# A minibinder against a cupin domain

The target was a cupin type-2 domain-containing protein from Pseudomonadota: MAGLNEHGHGTWDGIEREVLTPRIERQVVNGDALMMAKLFMKKGAFVATHSHPNEQFTVILSGRLLFRYGERLEHEAEVGPGGILHLPANLPHNALCLEDAVDLDIFTPPRSDWLEPGGNRYFEREPAEPARG

The starting design was an 84-residue minibinder: QMETYYIYIFMAEKDDLEDGVFFEMPMEYANEDEARDDAERSFDRFARYVDEDEILVIDLADADGNVLYRRANAETDVDFSPFQ

Here is the predicted structure of the unmutated complex.
Amino acid sequence: MAGLNEHGHGTWDGIEREVLTPRIERQVVNGDALMMAKLFMKKGAFVATHSHPNEQFTVILSGRLLFRYGERLEHEAEVGPGGILHLPANLPHNALCLEDAVDLDIFTPPRSDWLEPGGNRYFEREPAEPARG
Amino acid sequence: QMETYYIYIFMAEKDDLEDGVFFEMPMEYANEDEARDDAERSFDRFARYVDEDEILVIDLADADGNVLYRRANAETDVDFSPFQ
């Protein structure tokens, strides 16, 4: 299933599991019009606020994630196993892992930004220093 | 009229504060009371998932960087320090 125009079958076990951060790993399967990604997230892992032109469905396979979304992040969803989140194109969102989780993300078109320099920047841990007044 | 506030979330194991997660969330609220309510709600939600050996801190700050509200799950500022 390695992102080819060709048809086929396989299992997730045959897909490279890429380490993005100490708390996040990812597997990616590309088609021409669709991408599937499995994210393995440890509790406390986060995906910083961002948007992208890709429409997204997320299915939580195990664990629990908190999503904030909307132009002002005014919507909030705590999504557990079997839960589904739909994110239209260009809608700002973030995610925080509440319990060790596996989610399945489906994008159209495929996330080409993940292949570019800095493409994993939203998975990176921010420098840890609370704001001081 | 909406005003900009920031909710900051810090989560770490007590014995590994340097490898903690720090997360900034810019938010728009009509006033400080709404901001405090959302910050408290966020704390209550996250605290349900925090183990006894973990620290959770939530700060609410205004656009000038003044911390208006801070809550921690177990220890006060004495046990958590950004200078460790």

The site spanned several of the target's strands, where hydrophobic F46, L66, L96 and L98 lay among charged R64, R68, E76 and E78. Target loops added R23, K43, R72 and L73. The binder met this surface mainly with its second strand and first helix. All structures and binding outcomes described here were computed, and none was measured.

## F10->L and F46->Y

In the binder, F10 had no steady target contact, while F46 rested on target L66, L96 and L98. With both substitutions introduced, predicted binding held about steady. L10 made no lasting contact, and Y46 kept L66 and L96 but lost L98 in a shifted pose. The hydroxyl apparently offered little to this hydrophobic patch.

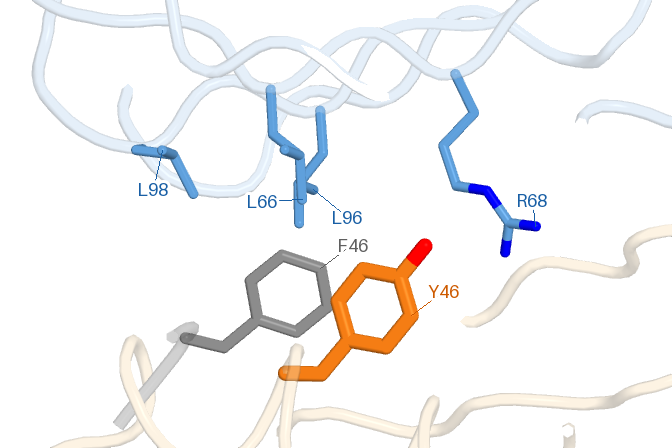
Binder F46->Y near target L66, R68, L96 and L98, with the old side chain gray, the new one orange and target residues blue. Each close-up shows one of several predicted models, with close polar atoms joined by dashes; a bond that most other predictions lack is treated as absent in the text.

## M27->F and E28->R

Binder M27 lay against target R68 and L73, and E28 against target R72. Following these substitutions, the candidate was predicted to bind less tightly. It could not be placed reliably, though a rigid ring and an added positive charge may both have been awkward beside the target's arginines.

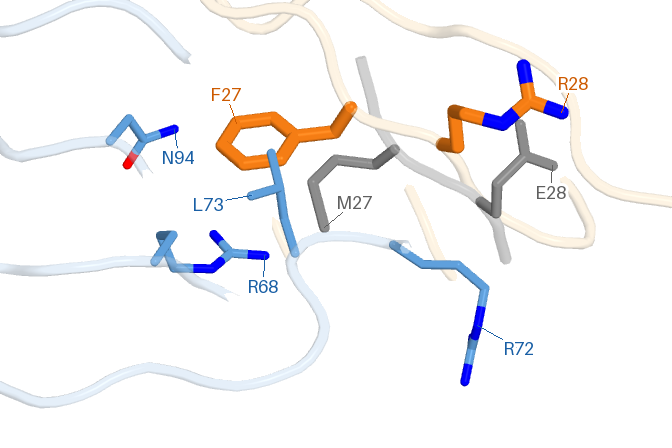
Binder M27->F and E28->R with target R68, R72, L73 and N94.

## G20->S and G65->D

Neither of these binder loop glycines had a steady target contact. Predicted binding after the substitutions was stronger, and this candidate became the best design so far. S20 only grazed target R23, and D65 made no lasting contact. The pose shifted, however, giving binder D19 a salt bridge to R23 and bringing binder M11 onto target G44 while some other contacts lapsed. Any benefit was probably indirect.

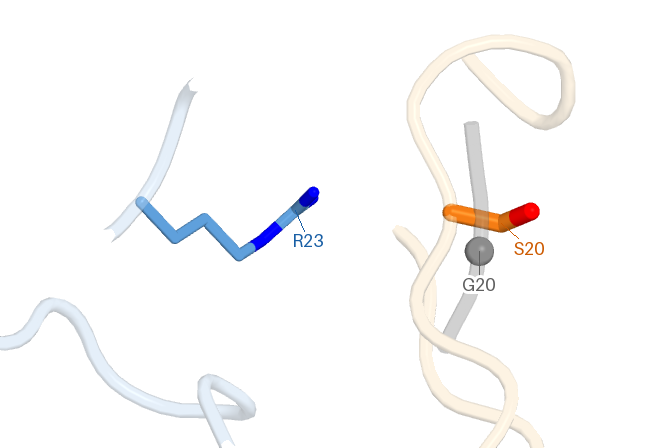
Binder G20->S beside target R23.

## F22->Y and D51->Q

Binder F22 brushed target F46 and R125, and D51 formed a salt bridge with target K43. The computed result was weaker binding. Y22 reached target P127, but neutral Q51 hardly met K43, and the binder's second strand lost some packing on target F46 and N94 as the pose moved. Either substitution could have been responsible.

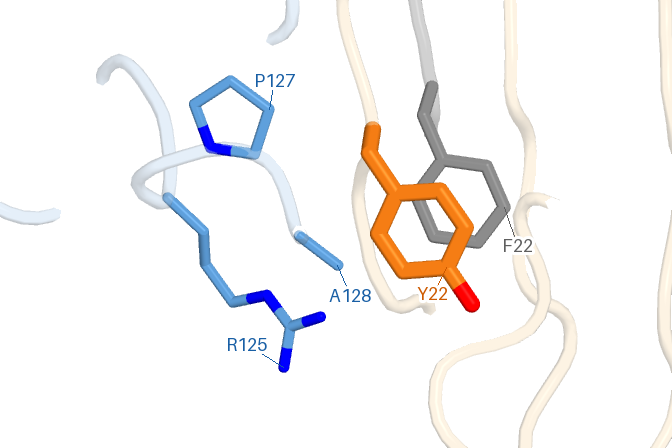
Binder F22->Y with target R125, P127 and A128.

## D19->I and E54->Q

Binder D19 held target R23 through a backbone hydrogen bond and a salt bridge, while E54 paired with target K43. With the substitutions present, the modelled hold loosened. In a shifted pose, I19 left R23 and just reached target P127, and Q54 only skimmed K43. Losing polar links at both positions plausibly explained the decline.

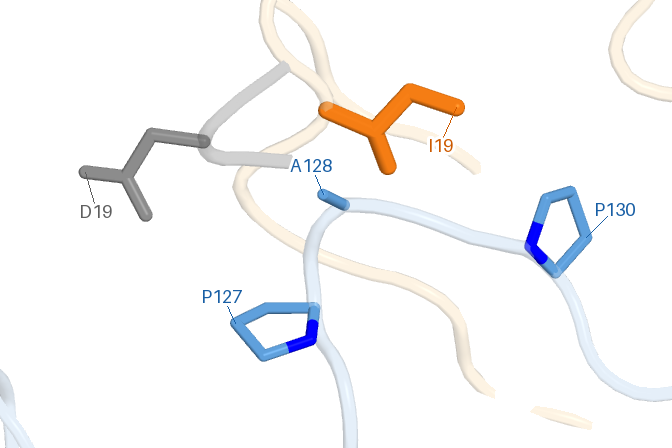
Binder D19->I near target P127, A128 and P130, with the old binder laid onto the new pose.

## V21->S and F23->M

On the binder's second strand, V21 touched target R23, G44 and F46, and F23 covered target F46, N94 and L96. As a result of the substitutions, predicted affinity rose, and the candidate became the best design so far. S21 hydrogen-bonded to the backbone of G44, while M23 kept the ring's partners. A small hydroxyl and a flexible hydrophobe may have fitted more closely, although their contributions were not separated.

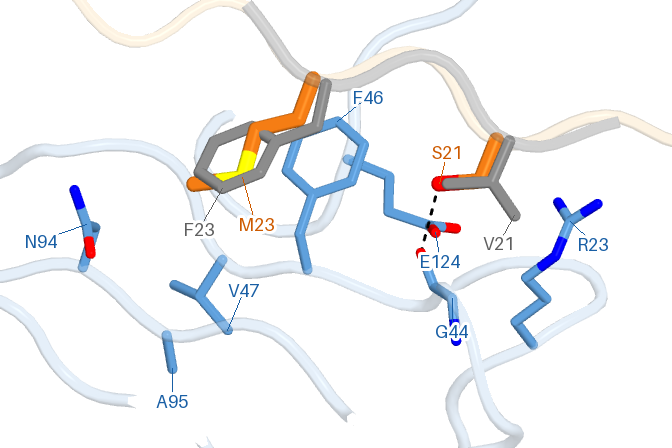
Binder V21->S and F23->M with target R23, G44, F46, V47, N94, A95 and E124.

## M25->Q and R45->Q

Binder M25 leaned on target R68, while R45 lay across target L66 and formed a salt bridge with E76. Introducing the glutamines gave far looser predicted binding. Q25 made only glancing contacts, and Q45 hydrogen-bonded to E76 but left L66. The amides seemed poor replacements for nonpolar packing and charge pairing.

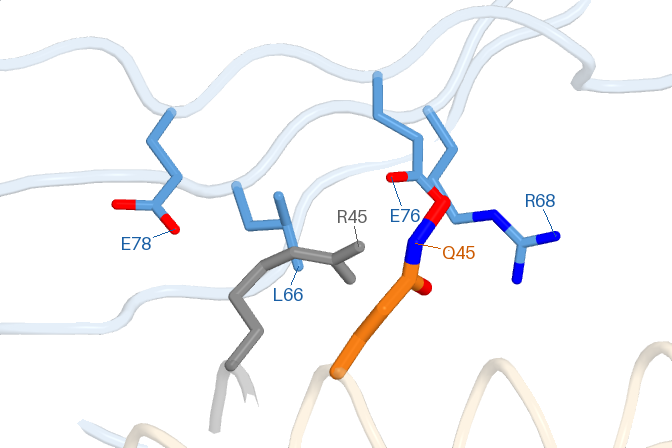
Binder R45->Q with target L66, R68, E76 and E78.

## E24->V and R45->N

Binder E24 paired with target R125, and R45 engaged target L66 and E76. Following these substitutions, the candidate was expected to bind less tightly. V24 had no steady partner, and N45 scarcely reached E76. Asparagine lacked arginine's length and charge, but the lost bridge at position 24 may also have mattered.

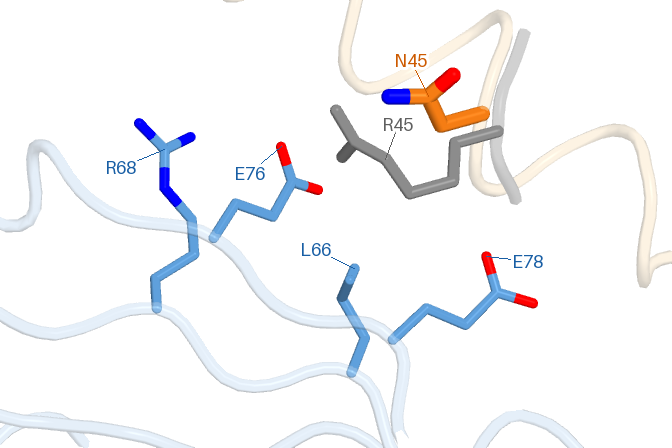
Binder R45->N with target L66, R68, E76 and E78.

## E24->W and R45->Y

Here aromatic residues replaced the same binder side chains, the partners of target R125 and of L66 and E76. Predicted binding afterwards was much weaker, and no dependable pose emerged. Bulk evidently did not make up for the missing charges.

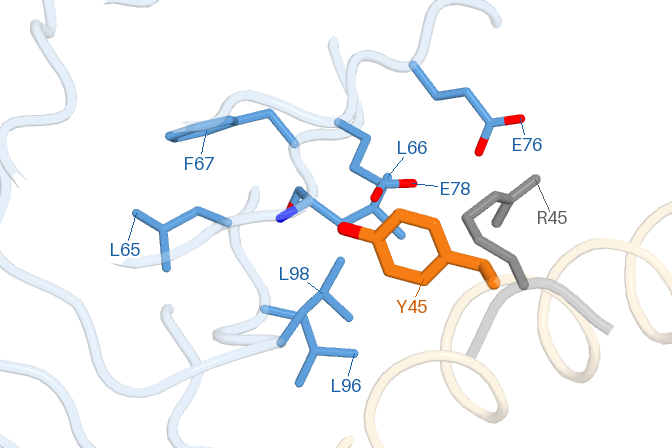
Binder R45->Y laid onto the earlier design's pose, near target L65, L66, F67, E76, E78, L96 and L98.

## D19->E and Q84->V

Binder D19 engaged target R23 by backbone and side chain, while terminal Q84 had no steady contact. Computed binding was essentially unaltered. E19 kept the backbone hydrogen bond without the salt bridge, and V84 remained unengaged, suggesting that the bridge was dispensable.

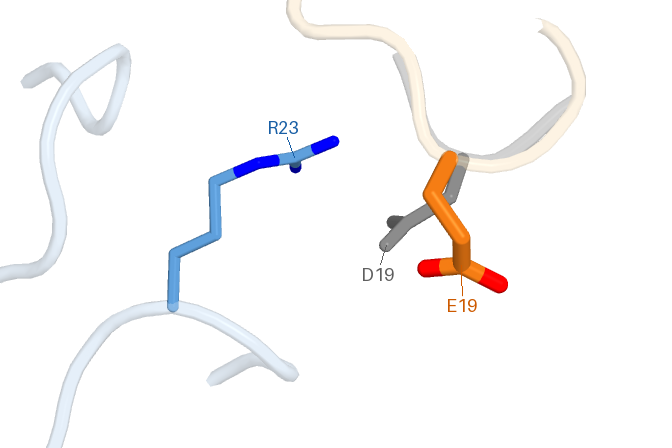
Binder D19->E beside target R23.

## M11->A and F83->Q

Binder M11 rested on target K43, and F83 lightly touched target E129 and P130. With the substitutions present, the predicted hold loosened sharply, and the pose became uncertain. Removing these large hydrophobes could have cost interface packing or disturbed the binder's own fold.

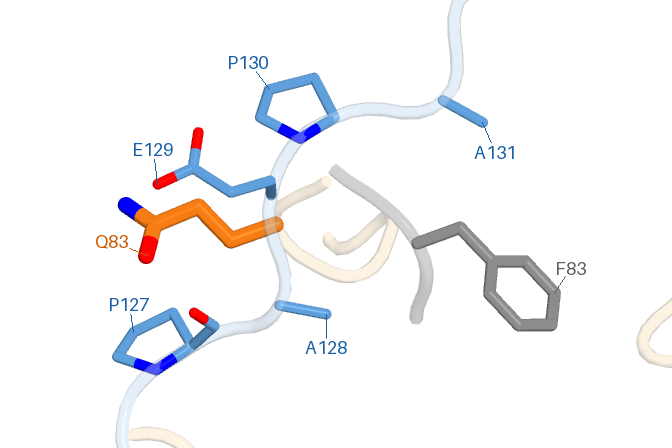
Binder F83->Q laid onto the earlier design's pose, near target P127, A128, E129, P130 and A131.

## I9->K and Y49->A

Binder I9 touched target L96. Binder Y49 lay against target R64, E78, L98 and E99, hydrogen-bonding to E78 and, through its backbone, to K43. Predicted affinity was neither clearly gained nor lost. The binder took a different pose, with K9 grazing target F46 and A49 on L96, so the result said little about Y49's value in the earlier arrangement.

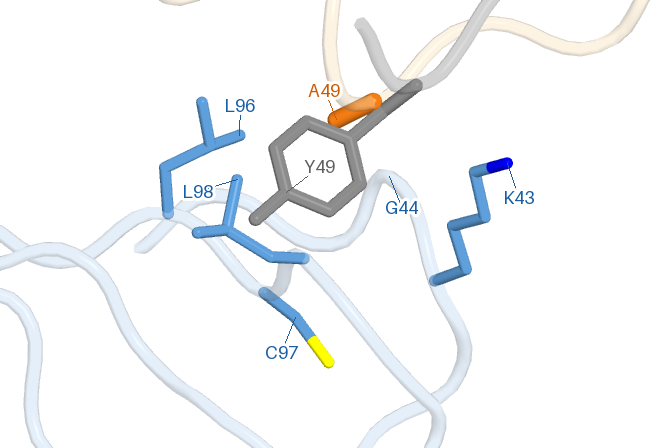
Binder Y49->A near target K43, G44, L96, C97 and L98, with the old binder laid onto the new pose.

## D19->N and M23->A

Binder D19 bonded to target R23, and M23 covered target F46, N94 and L96. With these substitutions introduced, modelled binding stayed about level. N19 retained the backbone hydrogen bond. A23 reached only target F46, but binder M25 now settled on that ring too, perhaps compensating.

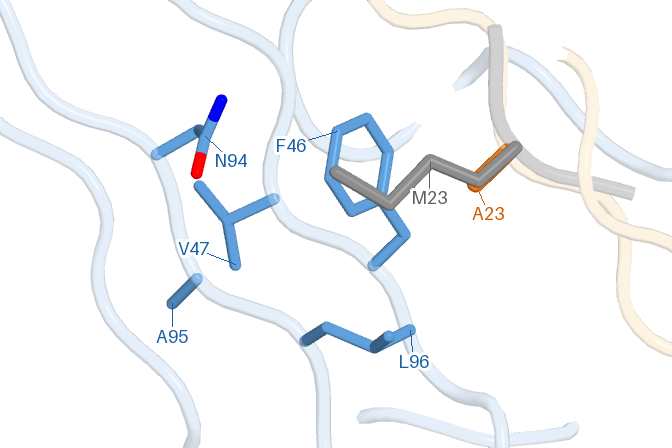
Binder M23->A with target F46, V47, N94, A95 and L96.

## F22->Y and S42->T

Binder F22 barely met target F46, while S42 hydrogen-bonded to target R68. Following the substitutions, the candidate was predicted to bind far less tightly. T42 kept its bond, and Y22 brushed target R125 and P127. The pose shifted, and binder S20 and S21 lost their hydrogen bonds to target R23 and G44. Both candidates with Y22 lost contacts along this strand, which cast suspicion on it without isolating it.

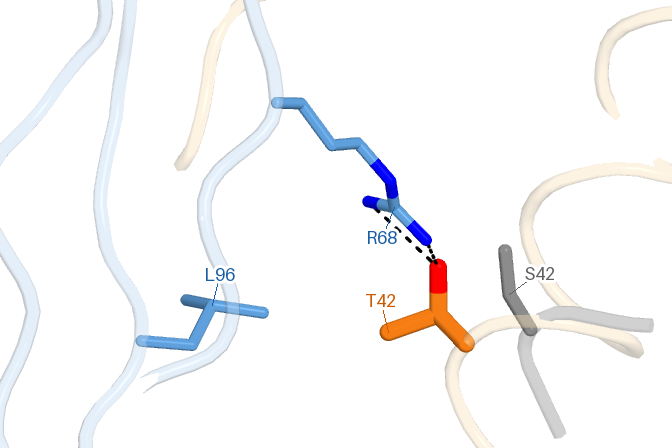
Binder S42->T with target R68 and L96.

## D38->W and Q84->H

Binder D38 formed a salt bridge with target R68, and Q84 had no steady partner. Binding after the substitutions was computed to be much weaker, with no trustworthy pose. Since position 84 had tolerated valine, exchanging R68's acidic partner for a bulky ring was the likelier cause.

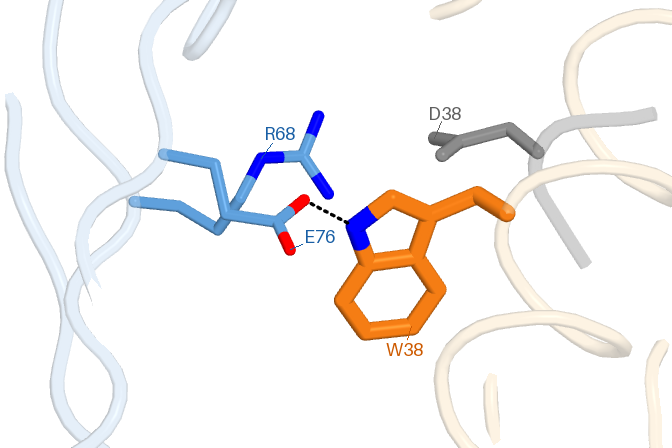
Binder D38->W with target R68 and E76.

## M23->L and Y29->S

Binder M23 sat on target F46, N94 and L96, and Y29 grazed target R68. The calculation gave far weaker binding and no reliable placement. Position 23 had accepted both larger and smaller residues, so size alone was no explanation. Leucine's branching, or a structural role for Y29, may have mattered.

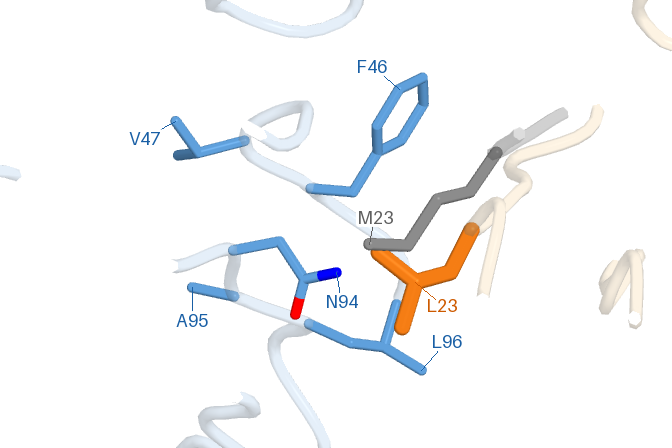
Binder M23->L with target F46, V47, N94, A95 and L96.

## F46->Y and Q84->Y

Binder F46 contacted target L66, L96 and L98, while Q84 was unengaged. With both tyrosines present, the predicted hold remained about the same. Y46 again kept L66 and L96 but gave up L98, and Y84 found no steady partner. The patch seemed to tolerate tyrosine without rewarding it.

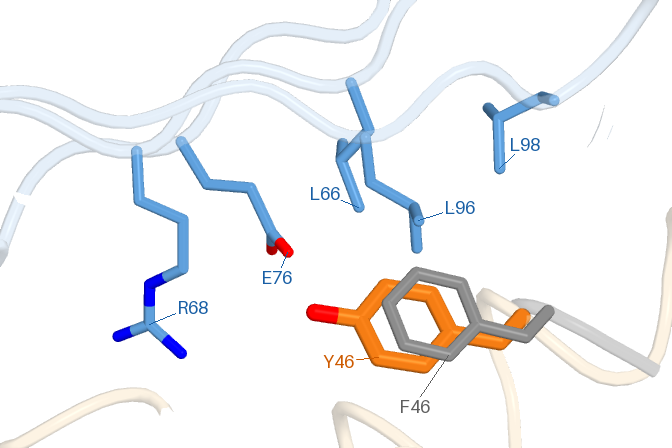
Binder F46->Y with target L66, R68, E76, L96 and L98.

## D19->G and F46->I

Binder D19 bonded to target R23, and binder F46 lay on target L66, L96 and L98. As a result of the substitutions, predicted affinity rose greatly, making this the best design so far. G19 kept the backbone hydrogen bond, I46 retained the leucine contacts, and binder M11 moved from target K43 onto G44 and L96. Compact isoleucine may have allowed closer seating, or glycine may have eased the loop, but neither was tested alone.

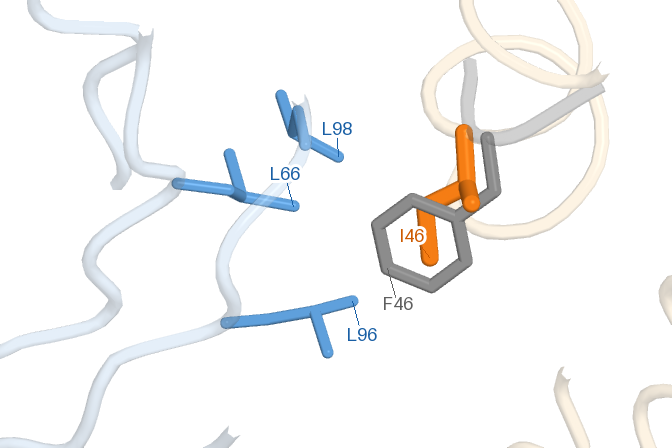
Binder F46->I with target L66, L96 and L98.

## P26->R and A74->R

Binder P26 lightly touched target T49 and L73, and A74 had no steady contact. Introducing the arginines left predicted binding about the same. R26 only brushed L73, and R74 found no partner, so the added charges apparently contributed little.

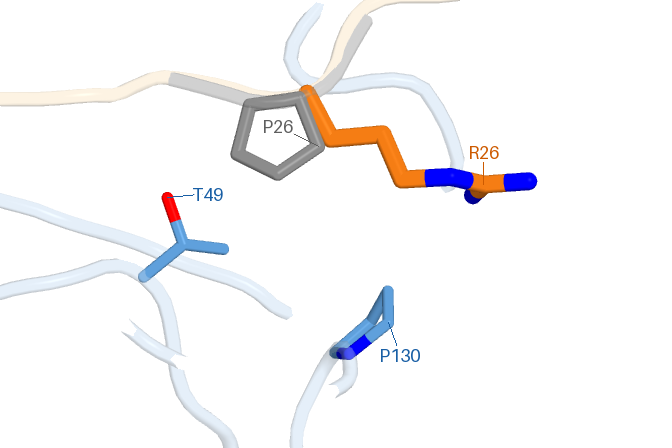
Binder P26->R with target T49 and P130.

## The final design

The best design overall carried G20->S, G65->D, V21->S, F23->M, D19->G and F46->I: QMETYYIYIFMAEKDDLEGSSFMEMPMEYANEDEARDDAERSFDRIARYVDEDEILVIDLADADDNVLYRRANAETDVDFSPFQ

It was predicted to bind far better than the starting design, and its interface was modelled with confidence.

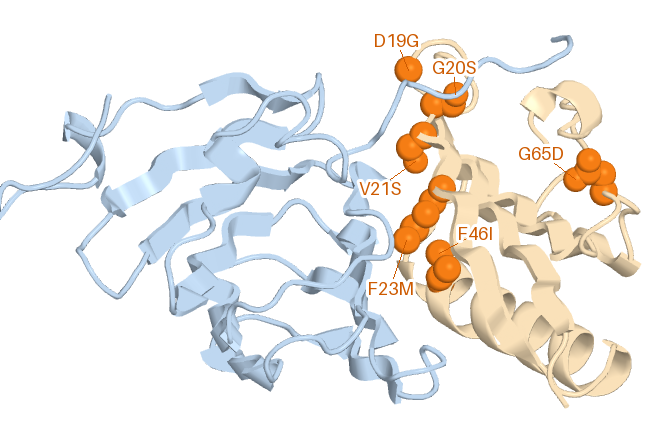
The whole final complex, with the target pale blue, the binder pale orange and side chains that differ from the start as orange spheres.

## What this target wants from a binder

The predictions favored nonpolar cover for the target's hydrophobic residues. Binder I46 sat on target L66, L96 and L98, with binder I9 and M11 also reaching L96. Binder M23 covered target F46, although alanine was tolerated there, and binder M25 and M27 lay along target R68 and L73.

Around that center, they favored complementary polar groups: binder D38 and S42 for target R68, acidic D51 and E54 for target K43, and the long, positive R45 for target L66 and E76. Binder R48 and Y49 engaged target E78. Small residues suited binder positions 19 to 21, where backbone hydrogen bonds held target R23 and a serine met target G44. Position 19 needed no charge.

The predictions argued against neutral replacements for binder R45, D51 or E54, bulky rings facing target R68, tyrosine at binder position 22, and removing M11 and F83 together. Because every substitution came paired with another, these were tendencies rather than established effects of single residues.